Side-chain changes in a nanobody designed against a PadR family regulator

The target is a PadR family transcriptional regulator from Bacillota, possibly one domain of it: MPKKSIYFKFDMLILSLLKQRDCCGYEITNSIKELSDGVIDIKEGSLYPSLYKMVDKGYISSKDEYVNRKLRVYYHIEDAGKEYLEQLIKEYLL

The starting binder is a 117-residue nanobody: QLQLVESGGGLVQAGGSMRLSCAASGFSIDGYAGWHRQAPGKQRELVAKILSGTITYDDSVKGRFTISRDNTKNTVYLQMNSLKVEDTAVYYCAALDPDDPDEKTYWGQGTQVTVSS

Modelled complex:
């Protein structure tokens, strides 16, 4: 399946994680790094432009939490984001 | 030298107005920028934030406070109107570094806002 961009793959991975549970950026970055055995460096692929674009489009929402005196922004998948995820999965499988 | 500097706090009568400013240096506030506050004996809480193009307010300040951002000055503002005694707190500016895997939080030193009846 050629022509899959890093951002396209990241959106599908991010939304798949968020469909299971709400995650902060750290948890998303760490999960992707672990699943790829350290090969995928989110800094090089730029997680946050994808997150911010999806927030602006209403695919995900955010909530500020304090965890161990640290501020964490947790992301939550919305119905529009679930529909977008279904579209991404269909395109990936074709 | 990553730094957030708040200004504009002070004493104000209930019903009055005040504007806080937070200037960032060493990193960009075009992602997350927010105002949090902490009253004596309480946990720090969100007042208002901008995350990319999306603004969120705590219900207790909605309609009275306005957050805004000027990316050319790398500065975020909090306009506070119709101030109440319960708004008394130290107000902190926060930004998150999206390039850090930990999403490291940067805080200003805080500015005191005191609302007298």
């Amino acid at each position: 399946m050629p022509k899959k961009s890093i951002y396209f793959k990241f959106d599908m991975l991010i939304l798949s994680l968020l469909k299971q549970r709400d995650c902060c950026g750290y948890e998303i970055t760490n999960s992707i790094k672990e699943l790829s055995d350290g090969v995928i460096d989110i800094k090089e692929g730029s997680l946050y432009p994808s997150l911010y674009k999806m927030v602006d489009k209403g695919y995900i929402s955010s909530k500020d939490e304090y965890v161990n005196r640290k501020l964490r922004v947790y992301y939550h998948i919305e119905d529009a984001g679930k529909e977008y995820l279904e579209q991404l999965i269909k395109e990936y499988l074709l | 030298q990553l730094q957030l500097v708040e200004s504009g706090g002070g004493l104000v009568q209930a019903g009055g107005s005040m504007r806080l400013s937070c200037a960032a240096s060493g990193f960009s506030i075009d992602g997350y920028a927010g105002w949090h506050r902490q009253a004596p004996g309480k946990q720090r809480e969100l007042v208002a934030k901008i995350l990319s193009g999306t603004i969120t307010y705590d219900d207790s300040v909605k309609g009275r406070f306005t957050i805004s951002r000027d990316n050319t000055k790398n500065t975020v503002y909090l306009q506070m109107n119709s101030l109440k005694v319960e708004d008394t707190a130290v107000y902190y500016c926060a930004a998150l570094d999206p390039d850090d895997p930990d999403e490291k939080t940067y805080w200003g030193q805080g500015t005191q806002v005191t609302v007298s009846s």

The site spans target helices bearing Tyr48, Tyr52, Val55 and Asp56, and strands bearing Ser62, Asp64, Tyr66, Leu71, Arg72 and Val73. The binder's CDR2 loop meets the helical patch around Asp56, while its Tyr32 (CDR1) and Lys49 (CDR2) converge on target Asp64. CDR3 touches both helices and strands, and framework residues rest against target Tyr66 and Leu71. Numbering is sequential along each chain and follows no antibody scheme.

All structures and outcomes here come from computed predictions, not from measurements of binding. Each variant changes the binder and is compared with the reference, the best design so far.

1. Lys49Asp/Thr54Val/Glu103Gln scores far below the starting reference. No reliable pose emerges, so only the old contacts offer clues. Lys49 forms a salt bridge with target Asp64, which an aspartate would probably repel, and valine cannot keep Thr54's hydrogen bond to target Asp56. Glu103, which bonds to the backbone of target Gly25, loses its charge. Any of these could contribute.

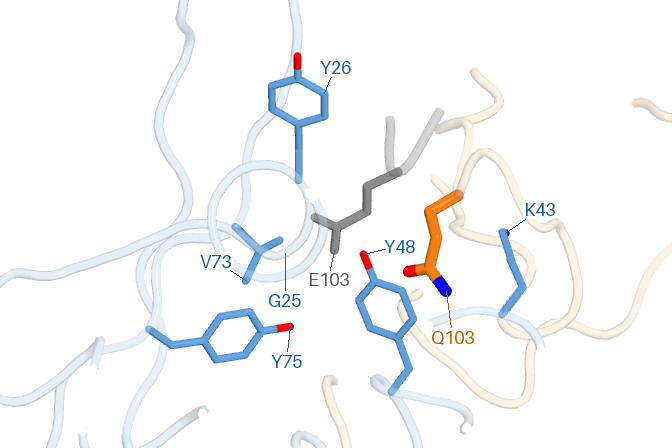
Glu103Gln, laid onto the reference pose near target Gly25, Tyr26 and Tyr48, with the old side chain gray, the new one orange and target residues blue. Here and below, any dashes link polar atoms that lie close in one sampled model; some don't hold up in repeat predictions, and the text doesn't count them.

2. Leu51Phe also scores far below the reference. Leucine at this CDR2 position lies against target Tyr52 and Val55. Phenylalanine is likewise hydrophobic, but the variant cannot be placed with confidence, leaving the drop unexplained.

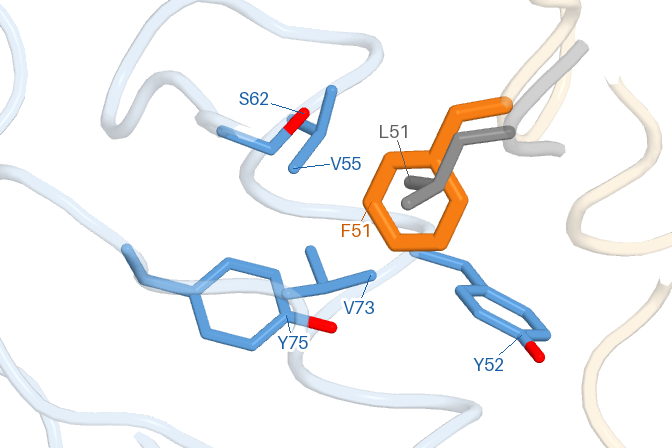
Leu51Phe among target Tyr52, Val55, Ser62, Val73 and Tyr75.

3. With Asp99Glu/Glu103Leu/Thr105Ile, all in CDR3, the design scores far below the reference. Asp99 has no lasting contact, but Glu103 and Thr105 hydrogen-bond to the target backbone at Gly25 and Leu71, respectively. Hydrocarbon side chains cannot make those bonds, which may be why the pose becomes uncertain.

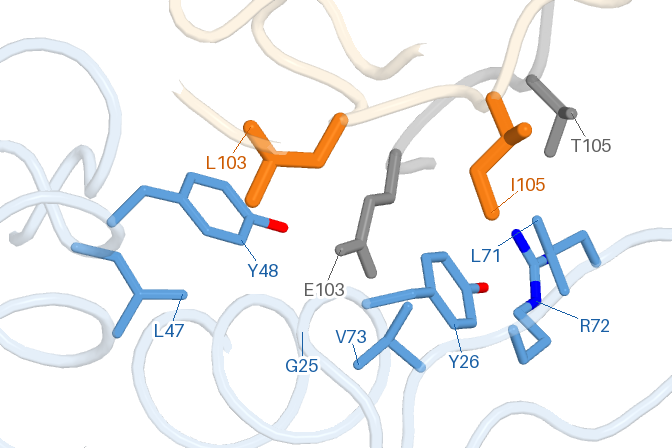
Glu103Leu/Thr105Ile, laid onto the reference pose near target Gly25, Tyr48 and Leu71.

4. Tyr32Val/Ser52Phe/Pro101Val scores far below the reference. It removes the hydroxyls that link binder Tyr32 to target Asp64 and binder Ser52 to target Asp56, whereas Pro101 only grazes target Tyr26. The lost bonds are plausible causes, though there is no dependable pose to check.

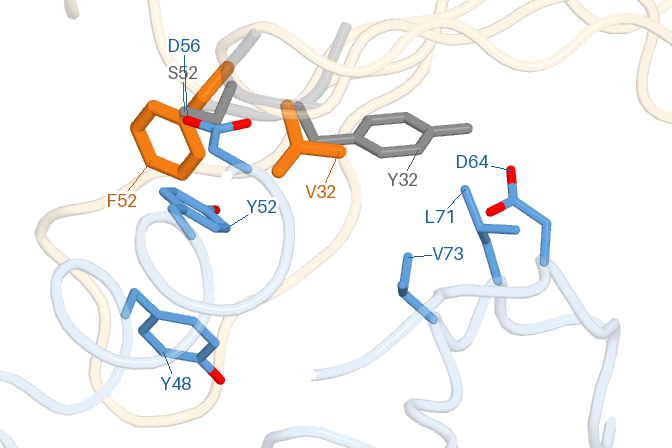
Tyr32Val/Ser52Phe, laid onto the reference pose near target Tyr52, Asp56, Asp64 and Leu71.

5. The Lys49Asn/Pro98Ile/Asp99Lys variant scores below the reference. Asn49 hydrogen-bonds to target Asp64 but gives up lysine's salt bridge and its bond to target Ser62. In CDR3, Ile98 settles against target Tyr52 and Lys99 brushes target Glu44, apparently too little to compensate.

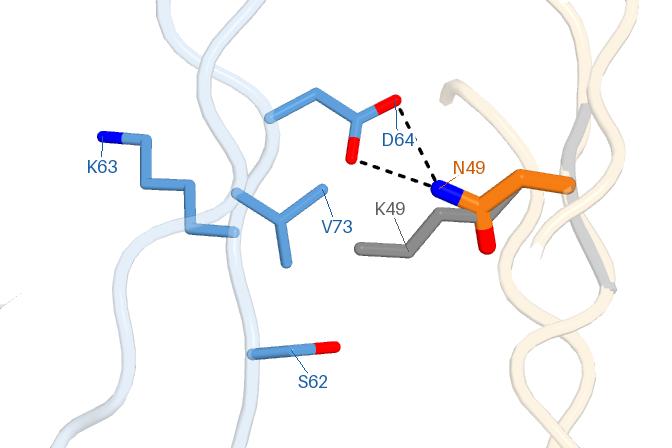
Lys49Asn beside target Ser62 and Asp64.

6. Ser52Leu/Asp100Glu/Asp102Leu scores far below the reference and yields no trustworthy pose. Leucine cannot reproduce Ser52's hydrogen bond to target Asp56. In the reference, Asp100 skims target Tyr48 and the backbone of Asp102 bonds to target Arg72, so removing a negative charge near that arginine may also matter.

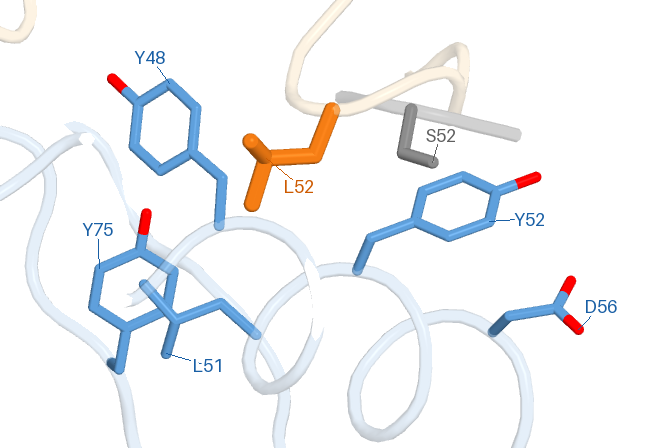
Ser52Leu near target Tyr48, Tyr52 and Asp56.

7. Lys104Tyr scores about level with the reference and is not kept. The CDR3 lysine has no steady partner, whereas tyrosine lies against target Asp64, Leu71 and Val73, hydrogen-bonds to Asp64 and pairs backbones with Leu71. The pose shifts, however, and binder Tyr32 loses its hold on target Asp64 and Leu71. One tyrosine seems to take over from the other.

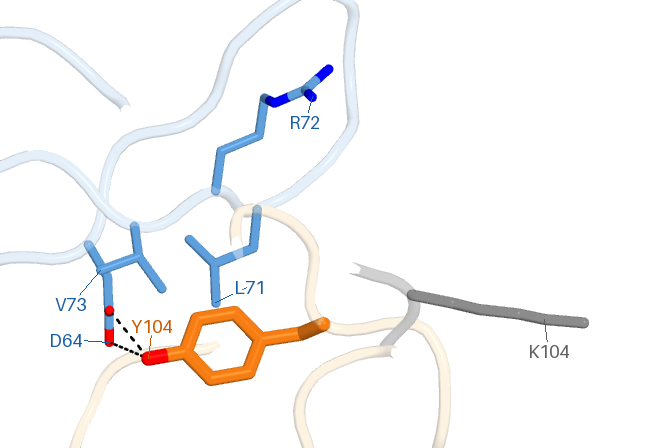
Lys104Tyr near target Asp64, Leu71 and Val73, with the old binder laid onto the new pose.

8. Gly31Ala/Gly53Ser/Lys104Tyr scores above the reference and replaces it. The pose shifts and the tyrosines trade roles as before, while Ala31, like glycine, just grazes target Tyr52. In CDR2, Ser53 keeps the backbone hydrogen bond to target Asp56 and adds one from its hydroxyl, and the backbone of binder Thr54 joins in. Since Lys104Tyr alone is neutral, this bonding is a likely source of the gain, although Gly53Ser is not isolated.

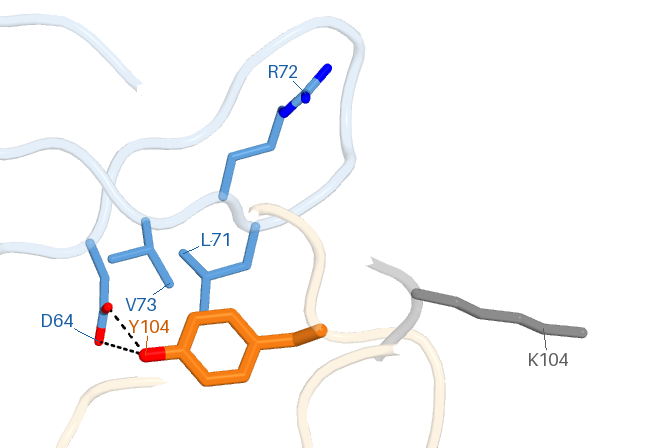
Lys104Tyr beside target Asp64, Leu71, Arg72 and Val73, with the old binder laid onto the new pose.

9. Leu51Val scores below the new reference. Valine still touches target Tyr52 and Val55, so the partners alone do not explain the loss. The shorter side chain may fill the space less well.

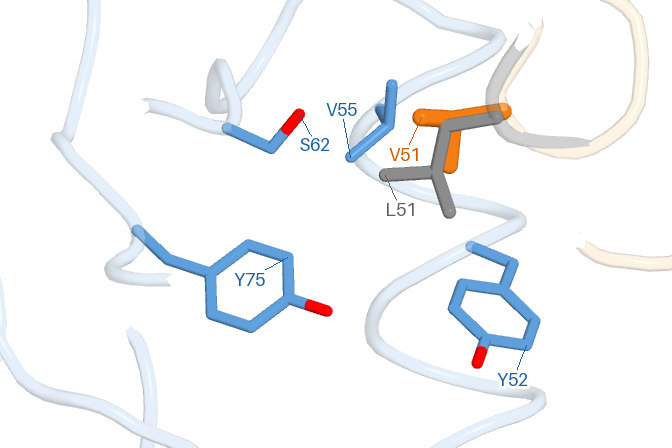
Leu51Val facing target Tyr52 and Val55.

10. Leu51Phe, in this new background, scores about the same as the reference and is set aside. The ring keeps leucine's partners and also reaches target Ser62, Val73 and Tyr75. Perhaps offsetting this, binder Gln43 and Arg44 lose contacts with target Tyr66, as does binder Ser52 with target Tyr52. The contrast with variant 2 shows how much a change depends on the surrounding sequence.

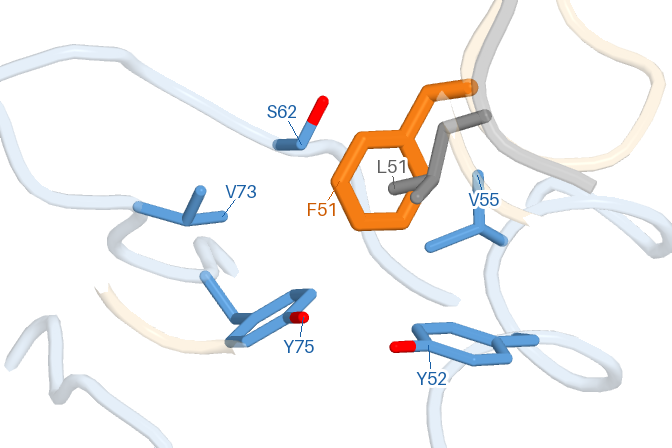
Leu51Phe with target Tyr52, Val55, Ser62, Val73 and Tyr75.

11. Ala31Gly/Ser53Asn/Tyr104Arg scores on a par with the reference, which stays. Arg104 finds no steady partner, but the pose shifts and binder Tyr32 returns to target Asp64 and Leu71. Gly31 remains marginal, and Asn53 bonds to target Asp56 through both backbone and side chain, consistent with a benefit from a polar group there.

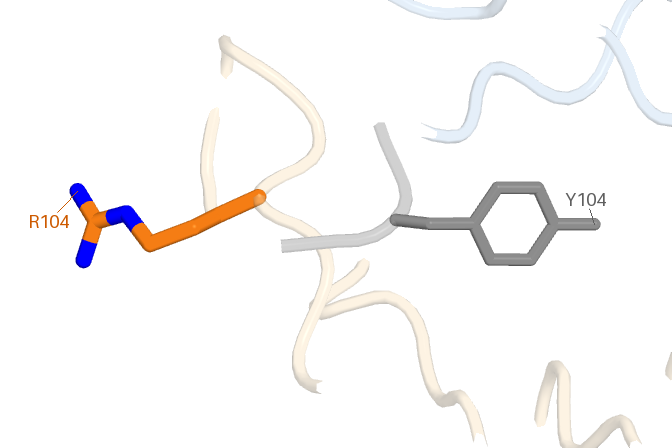
Tyr104Arg, with the old binder laid onto the new pose and no target residue close enough to draw.

12. Leu51Phe/Asp97Gly/Thr105Ala scores above the reference, and all three changes carry forward. Phe51 makes the same broad contacts as in variant 10, while positions 97 and 105 have no steady contact before or after. Elsewhere in CDR3, Asp100 gains a salt bridge to target Arg72 and Glu103 meets target Lys70, though some contacts with target Tyr66 and Val55 go. Because Leu51Phe alone is neutral here, one or both CDR3 changes probably contribute, perhaps by letting the loop settle differently.

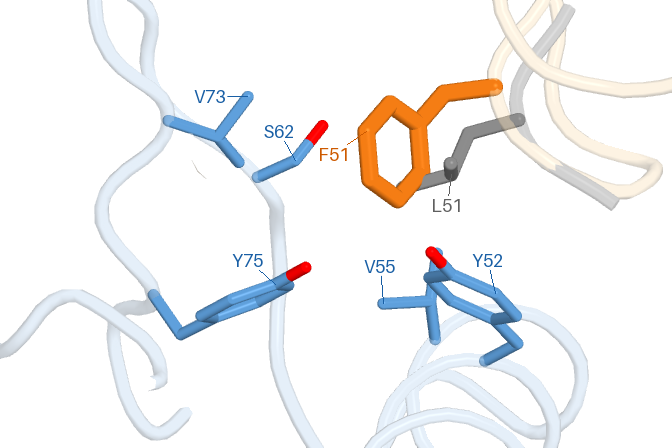
Leu51Phe and the surrounding target Tyr52, Val55, Ser62, Val73 and Tyr75.

13. With Leu96Pro, the design scores above the reference and takes its place. Proline gives up leucine's contact with target Val73, and binder Tyr32 picks it up. That exchange hardly explains the gain, but proline restricts the backbone and may steady the base of CDR3.

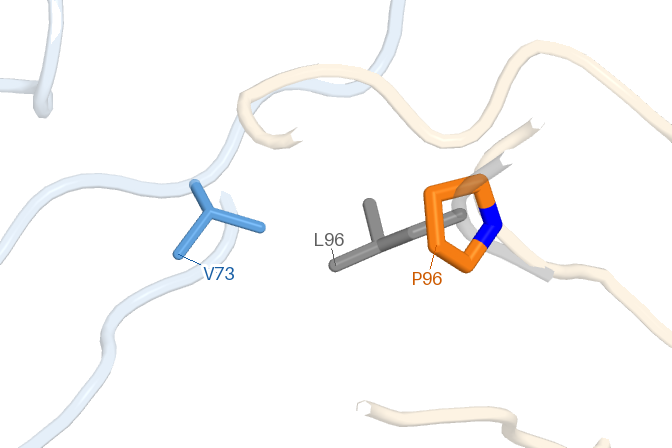
Leu96Pro near target Val73.

14. Asp100Thr scores far below the reference. The salt bridge to target Arg72 disappears, and threonine finds no lasting partner. Binder Asp102 also loses its bridge to that arginine, and binder Glu103 leaves target Lys70, suggesting that Asp100 helps organize this whole acidic stretch.

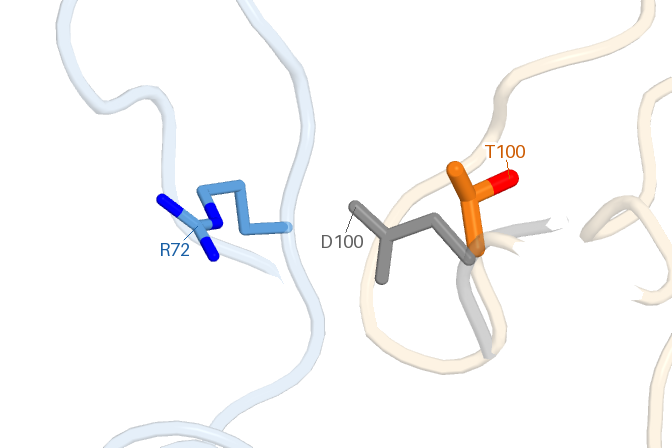
Asp100Thr near target Arg72.

15. Ser52Tyr, too, scores far below the reference. The new tyrosine still touches the target's own Tyr52, but serine's hydrogen bond to target Asp56 is gone, along with the one from the backbone of binder Ser53. A bulky ring probably disturbs the close fit of CDR2 around that carboxylate.

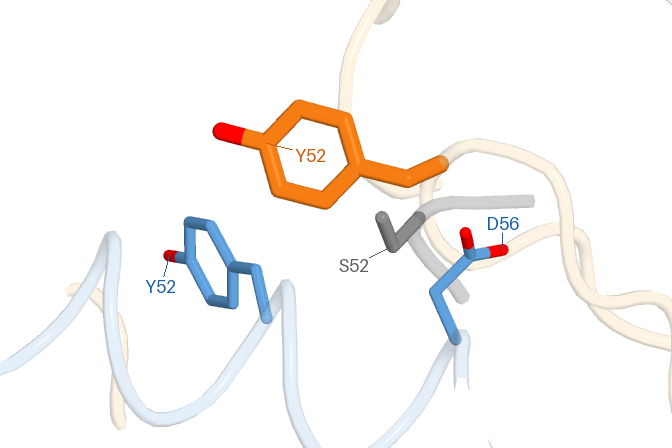
Binder Ser52Tyr beside target Tyr52 and Asp56.

16. The Phe51Leu/Asp100Asn/Pro101Gly variant scores far below the reference. Leu51 no longer reaches target Ser62, Val73 or Tyr75, neutral Asn100 loses the bridge to target Arg72, and binder Tyr104 loses its backbone pairing with target Leu71. Gly101 swaps proline's packing against target Tyr48 for a backbone hydrogen bond, and framework contacts with target Tyr66 return. Variant 14 makes the lost charge a strong suspect, though not the only one.

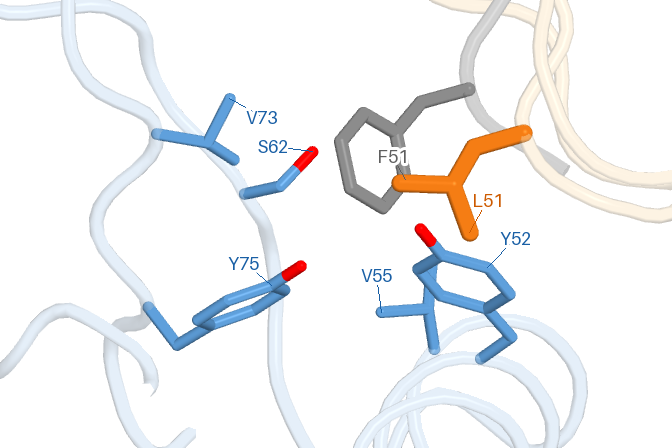
Phe51Leu among target Tyr52, Val55, Ser62, Val73 and Tyr75.

17. Tyr32Phe/Lys49Arg/Asp100Glu scores far below the reference. The contacts do not explain it: Phe32 still touches target Val73, Arg49 and Glu100 keep the bridges to target Asp64 and Arg72, and binder Glu103 gains one to target Lys70. Arg49 does lose lysine's packing against Asp64, and the longer charged side chains may fit less comfortably.

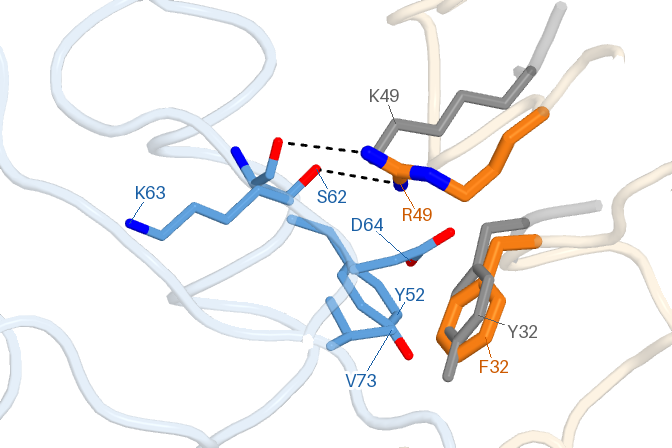
Tyr32Phe/Lys49Arg near target Ser62, Asp64 and Val73.

The best design overall is variant 13, which scores far above the start and has a confidently predicted interface. It carries Gly31Ala/Leu51Phe/Gly53Ser/Leu96Pro/Asp97Gly/Lys104Tyr/Thr105Ala.

Its sequence is: QLQLVESGGGLVQAGGSMRLSCAASGFSIDAYAGWHRQAPGKQRELVAKIFSSTITYDDSVKGRFTISRDNTKNTVYLQMNSLKVEDTAVYYCAAPGPDDPDEYAYWGQGTQVTVSS

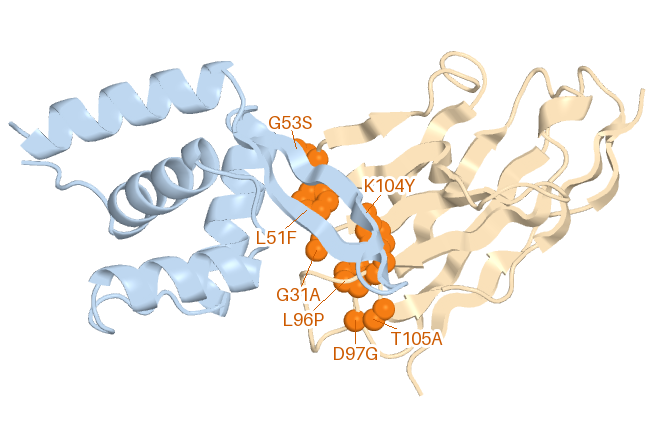
The whole final complex, with the target pale blue, the binder pale orange and side chains that differ from the start as orange spheres.

The predictions favor a binder that satisfies the target's Asp56, Asp64 and Arg72. Target Asp56 is best served by a small hydrogen-bonding serine at binder position 52, with serine or asparagine at 53. Target Asp64 pairs with binder Lys49. Target Arg72 draws an acidic CDR3, in which Asp100 has the clearest support, Glu103 adds a salt bridge, and Asp102 both bridges the arginine and bonds to the target backbone at Gly25, Tyr26 and Val73.

Around these anchors, the predictions favor a hydrophobic residue larger than valine at binder position 51, with phenylalanine suitable only in some backgrounds. A tyrosine from position 32 or 104 covers target Asp64 and Leu71. Proline at 96 helps without steady contact, and Gly97 and Ala105 may do so too. The changes to avoid are bulk at 52, loss of charge at 100 and probably at 49, and supposedly conservative swaps made together at 32, 49 and 100, which can preserve salt bridges yet sharply weaken predicted binding.